# Changes to a nanobody designed against a benzoquinol methylase

The target is 2-polyprenyl-3-methyl-5-hydroxy-6-methoxy-1,4-benzoquinol methylase from Mycoplasmatota.

Target sequence: MNSSSSTECPCCLAATEPFVLDRLTFHRCPACGFIMKDPSHHPSPEAEQARYDQHQFAPDDGYDRMMEAFLQDSVLPFLSHGSALDFGCGRTGNLIGRLRDQGFAAAGYDPFYAPDPAALSARYDLVTATEVVEHFRDPKTSWRRLFALVAPGGTLSVTTRFIPADFAGWWYRRDLTHLCFYTERALQSVAGRHGFKVIHTDGCNAITFHRD

Starting nanobody, numbered sequentially along the chain: QVQLVESGGGLVQAGGSLRLACIASGRTSDIKTMAWFRQAPGKEREFVAAIRVGDGKTYYGESVKGRFTISRDNAKNTVYLQMNRLKPEDTAVYFCAAFVVIESTARRVRLKIFWGQGTQVTVSS

In silico complex, binder last:
């Protein structure tokens, strides 16, 4: 049942070390600081979708402000048009609409709400993934897929809360659907393995990568 | 091609100030953003500040907000980084970067980053 001693960090490939917190097993990378839940704690696909459906019915002005700030601070300094994919776009496609308003030829993909695999067959000048990467069940494969969607000269812009000094007290780790937790160093490591470089981060939530 | 030349680095006491400059030359008309990055010994290259050429909007890394100011002289293709209240943690090689659109069509935008050679900033305690 315990696979922690053989588990490899998906970000930097170093061996991880197990620890227990609140009766859950986690795996921490001592090299880059990445943390993931043991796969035995992953929710069923049905439970995961039920959690997401809860959020889709609640209006949230804070979400709108966060998405506008993300667009202004993490995307538009570098790229103002071209093809775009919002990976994990949700039911409403809010960010897709914002990208189109800015002049992007934007599409969306979401495994629950917009599952057309044709979107994953193309490459895009911009890929966005907001509040997505913490949900990866197989982060090594999922990061490879995400980076592969970016065309030469393109960018990937991501939001996810970075691990704070006090992981144990951190509210973000307590969401049932949050399975992967990142430091800035972990994100730099996974990007470097795929030929991407970090070109922007706010140091706590947003990060943008670029490839040649 | 875009060439970037940094200047203004040096040794300064904690609490002091320095002003870095970066002059862009060559095919500068396609520059979208000018930026400063830094790399401290044993650390990864870190975003410091950026200025968007079109509207002059500025962006800062969290560790430098309120202390550093990026500005641009449009007429001279020069970007500046005013660094105030310097700390030993600001010690690094500072690199200028230009984010340039090298291909643009209705369906495609290709971005390339050009880098300067860097200028050393050392803040002693």

All structures and binding outcomes here are computed predictions, not laboratory measurements.

## Ser104→Lys

Ser104→Lys, in the binder's CDR3, seems to help predicted binding. The serine hydrogen-bonds to the target's His81, whereas the lysine finds no steady partner. The binder's Glu103 takes over the bond to His81, and its Arg108 trades a bond to the backbone of target Pro152 for bonds to Ser83 and the backbone of Arg123. The gain probably comes from this rearrangement of the neighbours. The mutant becomes the working design.

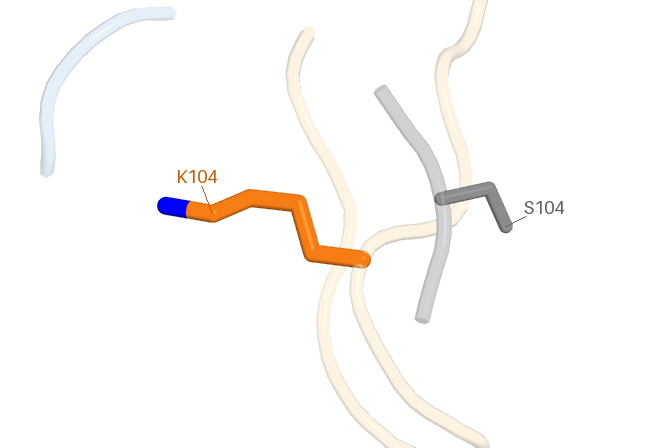
Ser104→Lys, with the old side chain gray and the new one orange; target residues, blue in the close-ups, are too distant to appear here. Dashes in these pictures mark polar contacts in a single prediction; some don't hold up in repeat predictions, and the text doesn't count them.

## Leu111→Arg

The Leu111→Arg mutant is predicted to be a much worse binder than the working design. This CDR3 leucine lies against the target's Phe78, Leu79 and His210, while its backbone hydrogen-bonds to Gly153 and His210. With arginine, no reliable pose emerges. A long, charged side chain is presumably hard to accommodate on this largely nonpolar patch, so the leucine stays.

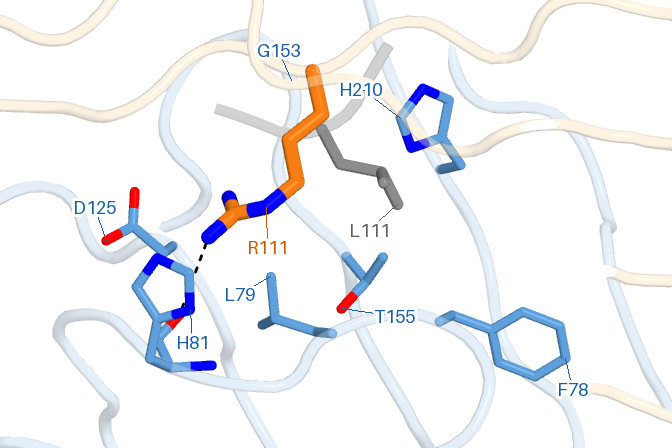
Leu111→Arg beside target residues including Phe78, Leu79, Gly153 and His210.

## Val101→Gln/Glu103→His/Ile113→Trp

For Val101→Gln/Glu103→His/Ile113→Trp, the computed verdict is a severely impaired binder. In the working design's CDR3, Val101 touches the target's Leu79, Glu103 bonds to His81, and Ile113 rests on His210. The mutant has no dependable placement. It makes one nonpolar contact polar, removes an acid and adds a bulky ring, and any of these could be responsible. None is kept.

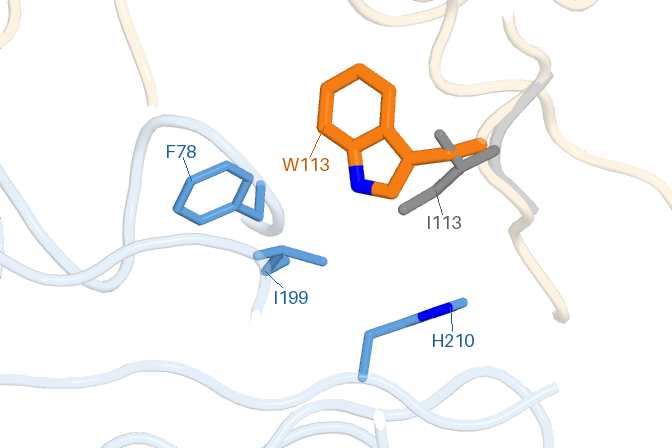
Ile113→Trp with the target's Phe78, Ile199 and His210.

## Gly54→Lys/Val101→Ala/Arg107→Thr

With Gly54→Lys/Val101→Ala/Arg107→Thr, predicted affinity rises relative to the working design. In CDR2, Lys54 just reaches the target's Gln72, where glycine had no steady contact. In CDR3, Ala101 only brushes the target's Phe78 and Leu79, where valine packed against Leu79. Thr107 gives up the arginine's backbone bond to target Ser83 and grazes Gly82, Ser83 and Asp125.

These light contacts hardly explain the gain, which may arise elsewhere: the binder's Arg52 now forms a salt bridge with target Asp73, its Thr33 meets Phe78, and its framework Phe47 meets Thr201. No single change can be credited, and all three enter the working design.

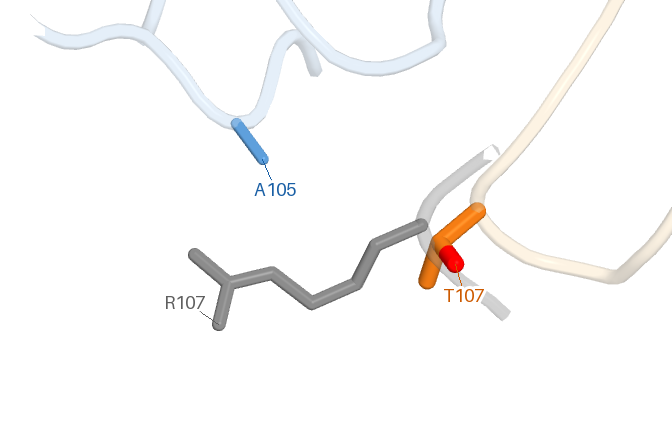
Arg107→Thr with the target's Ala105.

## Thr33→Tyr

With Thr33→Tyr in place, the binder falls far short of the working design in predicted binding. This CDR1 threonine sits at the end of a target helix, hydrogen-bonding to the backbone of Pro77 and leaning on Phe78. The tyrosine mutant cannot be positioned with any certainty. Tyrosine also has a hydroxyl, but carries it on a large ring that probably cannot fit so close to the helix. Threonine is retained.

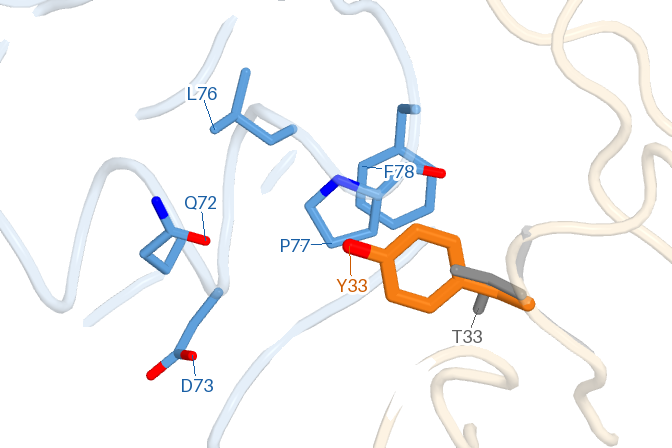
Thr33→Tyr with the target's Gln72, Asp73, Leu76, Pro77 and Phe78.

## Lys54→Arg/Val109→Arg/Leu111→Val

Lys54→Arg/Val109→Arg/Leu111→Val is expected to lower affinity sharply. The binder's Lys54 is peripheral, but its Val109 nestles against the target's Leu79, His81 and Asp125, with a backbone bond to Asp125. Its Leu111 covers target Phe78 and His210. The mutant yields no credible complex and is dropped. Adding charge at 109 and shortening 111 both plausibly disturb close packing, though the effects cannot be separated.

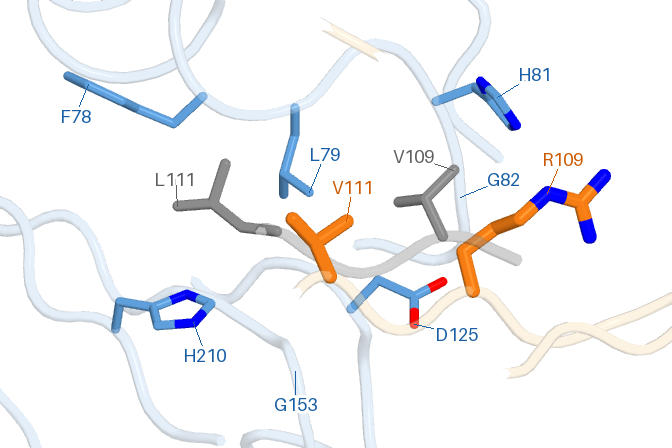
Leu111→Val and Val109→Arg among target residues including Phe78, Leu79, His81, Asp125 and His210.

## Ile113→His

Ile113→His seems to hurt predicted binding badly. The binder's isoleucine presents a branched hydrocarbon surface to His210, on a target strand. With histidine, the binding mode becomes uncertain. A flat, polar ring is apparently a poor substitute for that surface, so the working design keeps isoleucine.

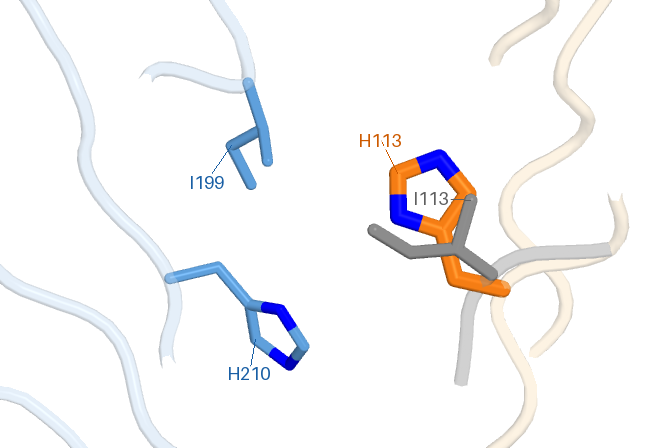
Ile113→His with the target's Ile199 and His210.

## Thr33→Val

The Thr33→Val mutant is modelled as a far weaker binder than the working design. Valine has nearly the shape of threonine, with a methyl replacing the hydroxyl. It loses the bond to the backbone of target Pro77 and only skims Pro77 and Phe78.

The whole pose shifts. The binder's Phe47 leaves target Ile199 and Thr201 for Phe78, and its Arg52 loses a bond to the backbone of Gln72. Taken with the tyrosine result, this suggests that the position needs both small size and some polarity. The change is discarded.

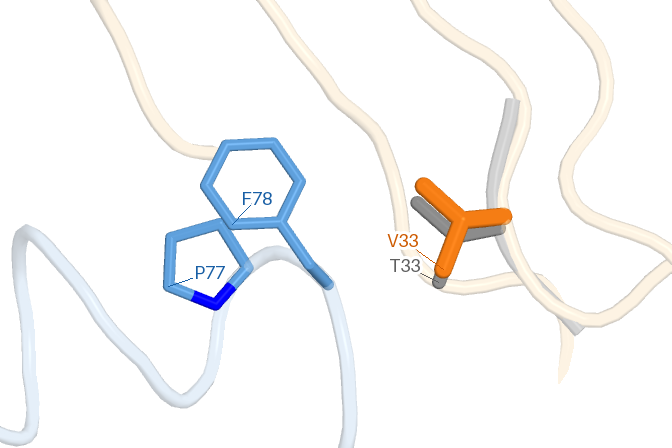
Thr33→Val with the target's Pro77 and Phe78.

## Ile113→Asn

The prediction for Ile113→Asn is a greatly impaired binder. The isoleucine's contact with target His210 gives way to no well-defined interface at all. Asparagine is compact, so excess bulk is an unlikely cause. As with histidine, the likelier problem is a polar group where nonpolar packing is needed. Ile113 remains.

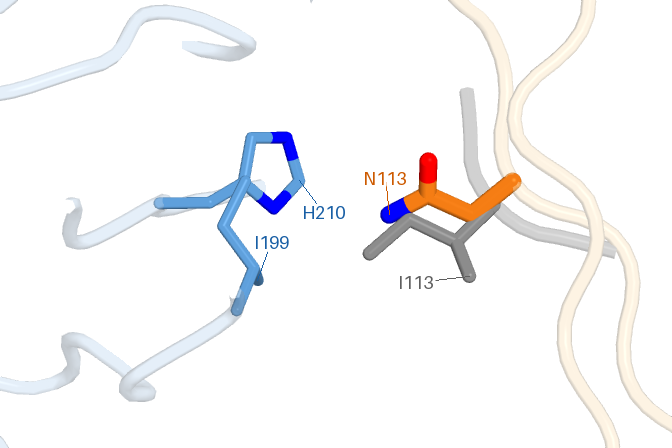
Ile113→Asn with the target's Ile199 and His210.

## Tyr59→Gln/Ala101→Phe/Ile113→Thr

For Tyr59→Gln/Ala101→Phe/Ile113→Thr, computed affinity falls steeply. The binder's Tyr59, in CDR2, hydrogen-bonds to target Asp73 and lays its ring against Asp73 and His200. Its Ala101 lightly touches target Phe78 and Leu79, and its Ile113 contacts His210.

The mutant does not dock convincingly and is set aside. Another polar residue at 113 could suffice to explain this, so we learn little about losing the ring at 59 or adding one at 101.

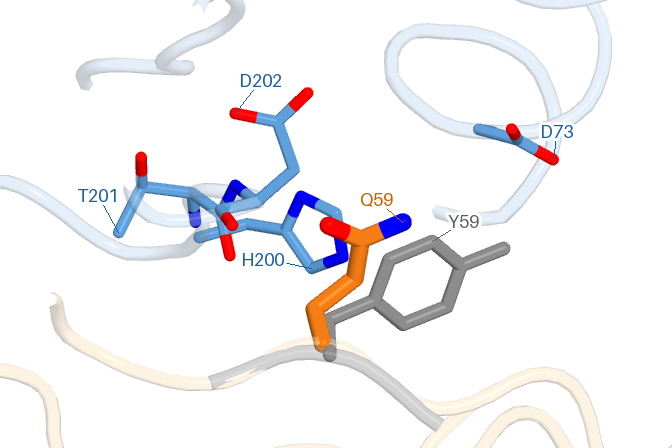
Tyr59→Gln with the target's Asp73, His200, Thr201 and Asp202.

## Arg108→Lys

With Arg108→Lys, the binder is predicted to underperform the working design by a wide margin. The CDR3 arginine both packs against the target's Asp125 and forms a salt bridge with it. Lysine keeps the bridge but loses the packing. Further away, the binder's Arg52 loses its bridge to target Asp73 and its Thr33 leaves Phe78, although its Lys32 gains a bond to Ser80.

Positive charge alone is apparently insufficient. The broad, flat guanidinium group may seat the loop in a way that an amine cannot, and arginine stays.

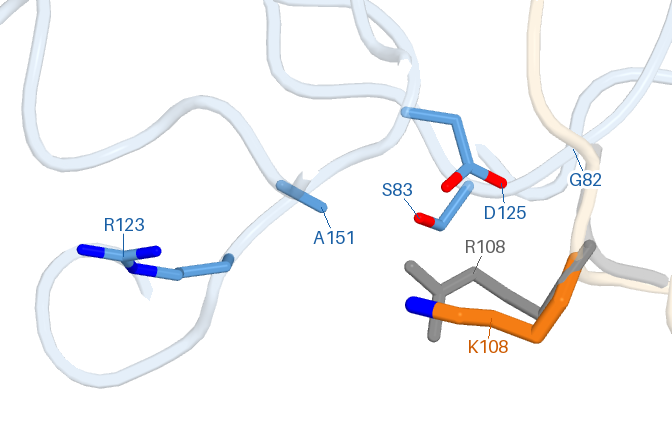
Arg108→Lys with the target's Gly82, Ser83, Arg123, Asp125 and Ala151.

## Arg52→Asn/Thr107→Arg/Arg108→Tyr

Arg52→Asn/Thr107→Arg/Arg108→Tyr is expected to weaken binding greatly. The binder's Arg52 holds the target helix through the Gln72 backbone, Asp73 and Pro77. Its Arg108 pairs with target Asp125, while its Thr107 makes only glancing contacts nearby.

No trustworthy pose is found. Removing the arginine partners of both target aspartates is a plausible cause, and restoring arginine at 107 does not compensate, but the individual costs are unknown. The working design is unchanged.

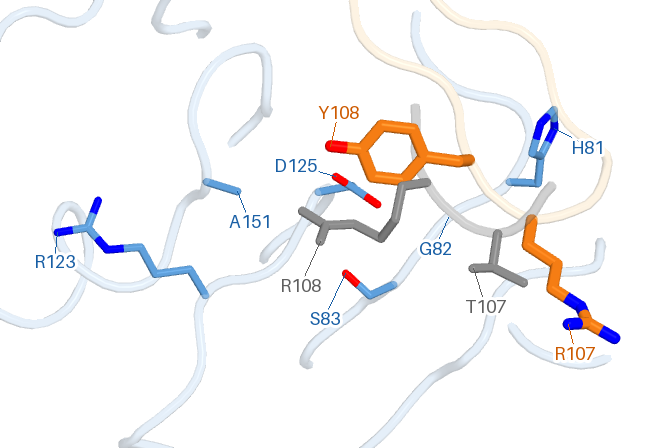
Arg108→Tyr and Thr107→Arg near target residues including His81, Ser83, Arg123 and Asp125.

## Tyr59→Phe/Thr107→Ser/Leu111→Glu

Tyr59→Phe/Thr107→Ser/Leu111→Glu seems very harmful to predicted binding. On the binder, it removes the hydroxyl that bonds to target Asp73, trims the lightly engaged residue 107, and replaces the leucine on target Phe78 and His210 with an acid. The complex is left poorly defined. Burying a carboxylate at 111 is the main suspect, given the arginine result there, though the other changes may contribute. None is carried forward.

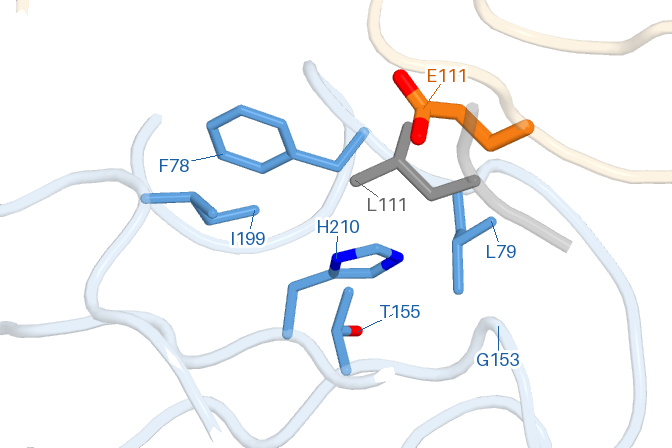
Leu111→Glu among target residues including Phe78, Leu79, Ile199 and His210.

## Phe99→Asn

The Phe99→Asn mutant is predicted to bind much less well than the working design. Near the start of the binder's CDR3, Phe99 spans the target's Phe78 and Ile199, hydrophobic residues from a helix and a strand. The asparagine mutant settles into no clear pose. Its amide probably finds little between those side chains to repay the loss of water. The change is not adopted.

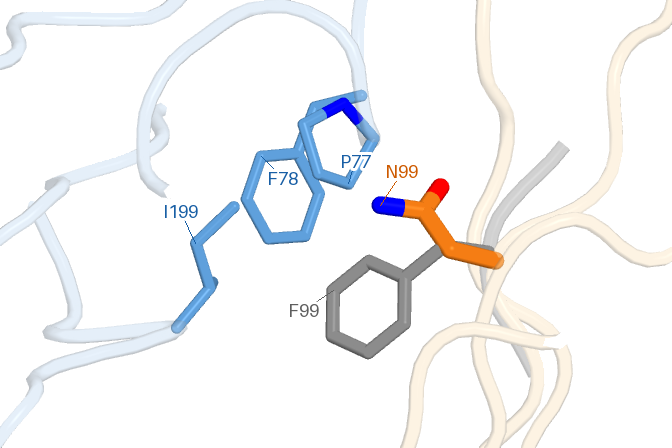
Phe99→Asn with the target's Pro77, Phe78 and Ile199.

## Val109→Phe

For Val109→Phe, the modelled verdict is a heavily impaired binder. The binder's valine fits against target Leu79, His81 and Asp125, close enough for its backbone to bond to Asp125. With phenylalanine, the placement is unreliable. Both side chains are hydrophobic, so size or shape is the likely problem: the ring may push CDR3 away from the target's loops. Valine is kept.

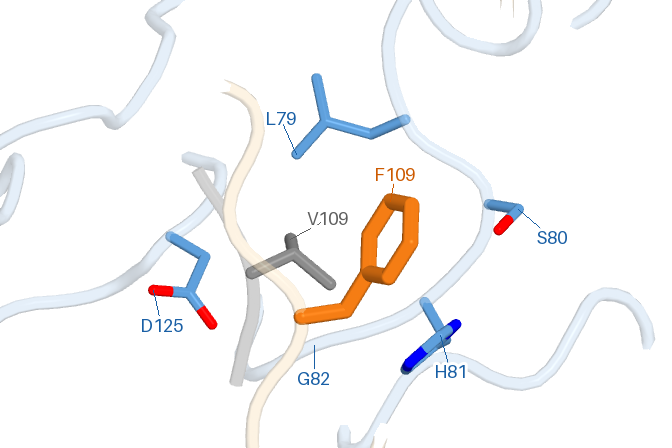
Val109→Phe with the target's Leu79, Ser80, His81, Gly82 and Asp125.

## Phe99→Pro

For the Phe99→Pro mutant, predicted affinity rises substantially. Proline keeps the contact with target Phe78 and gives up the one with Ile199. The binder's Thr33 now packs against target Pro77 in place of hydrogen-bonding to it, so that bond is not indispensable, and its Lys57 stops packing against Asp73.

The contacts alone do not explain so large a gain. Unlike asparagine, proline keeps the site nonpolar, and it may also stiffen the base of CDR3 in a favorable conformation. This mutant becomes the working design.

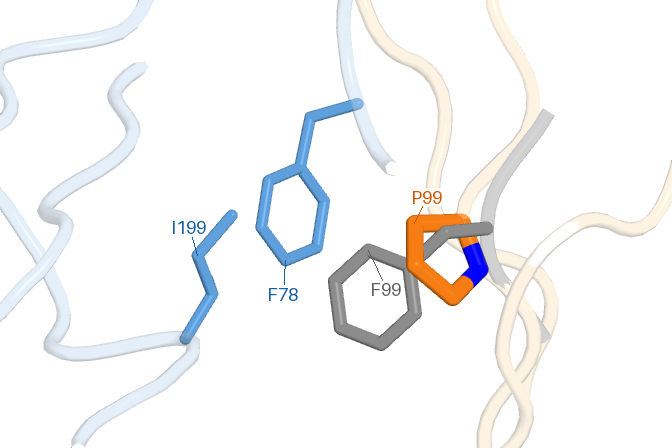
Phe99→Pro with the target's Phe78 and Ile199.

## Lys32→Tyr/Ala101→Pro/Leu111→Phe

With Lys32→Tyr/Ala101→Pro/Leu111→Phe, the binder trails far behind the working design in computed affinity. The binder's Lys32, in CDR1, rests on target Pro77, its Ala101 grazes Phe78 and Leu79, and its Leu111 packs against Phe78, Leu79 and His210. The mutant has no convincing binding mode. Either aromatic ring could crowd the interface, or the new proline could distort CDR3. The cause is unresolved, and all three are dropped.

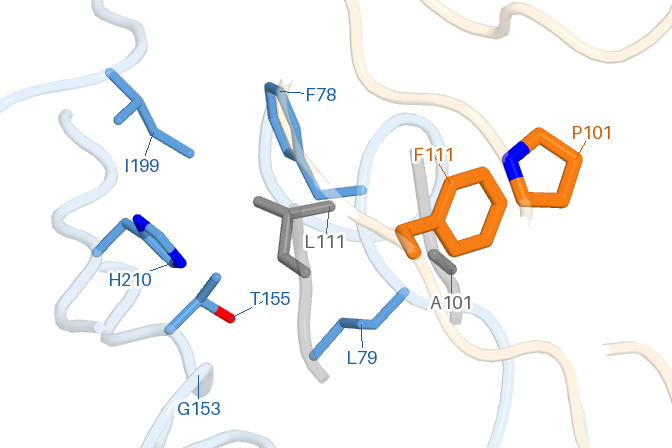
Leu111→Phe and Ala101→Pro with target residues including Phe78, Leu79, Ile199 and His210.

## Leu111→Pro

Leu111→Pro is expected to reduce affinity drastically, and the modelled complex is no longer dependable. Proline lacks the leucine's reach toward target Phe78, Leu79 and His210. It also lacks a backbone NH, which probably disrupts the main-chain bonding to Gly153 and His210. Like the other replacements here, it appears unable to reproduce leucine's fit, and leucine stays.

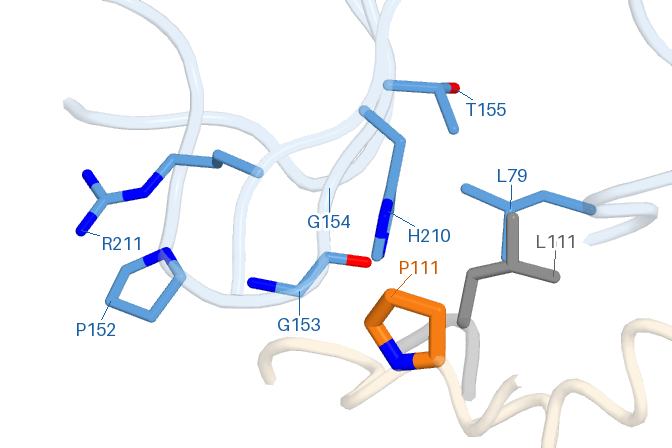
Leu111→Pro with target residues including Leu79, Pro152, Gly153 and His210.

## What this target wants from a binder

The best design carries Gly54→Lys/Phe99→Pro/Val101→Ala/Ser104→Lys/Arg107→Thr. It is predicted to bind far better than the starting nanobody, with a confidently modelled interface.

Final sequence: QVQLVESGGGLVQAGGSLRLACIASGRTSDIKTMAWFRQAPGKEREFVAAIRVKDGKTYYGESVKGRFTISRDNAKNTVYLQMNRLKPEDTAVYFCAAPVAIEKTATRVRLKIFWGQGTQVTVSS

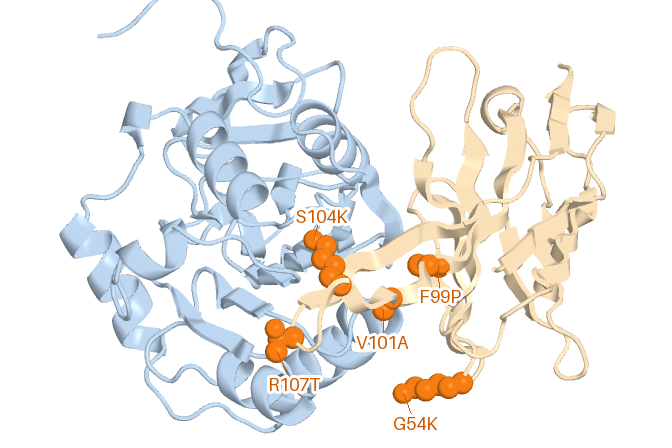
The final complex, with the target pale blue, the binder pale orange and side chains that differ from the start as orange spheres.

The predictions favor closely fitted, nonpolar side chains over the target's Phe78, Leu79, Ile199 and His210. The binder supplies these through Pro99, Val109, Leu111 and Ile113, with the backbones of 109 and 111 also hydrogen-bonding to the target. Its framework Phe37 and Phe47 add contacts on the Ile199 strand, though neither was varied. Beside target Pro77, the small, polar Thr33 is preferred to valine or tyrosine.

Around this core, the predictions favor Arg108 against target Asp125, where even lysine falls short. The binder's Arg52, Lys57 and Tyr59 engage target Asp73, although their individual contributions were not isolated. Positions 54, 101, 104 and 107 have room for change, and in the final model the binder's Lys54 and Lys104 hydrogen-bond to target Gln72 and the Pro152 backbone, respectively.

The predictions argue against polar residues at binder positions 99 and 113, charge or proline at 111, and aromatic bulk at 33 or 109. Proline is favored at 99, at the base of CDR3, where it keeps a nonpolar contact with the target's Phe78.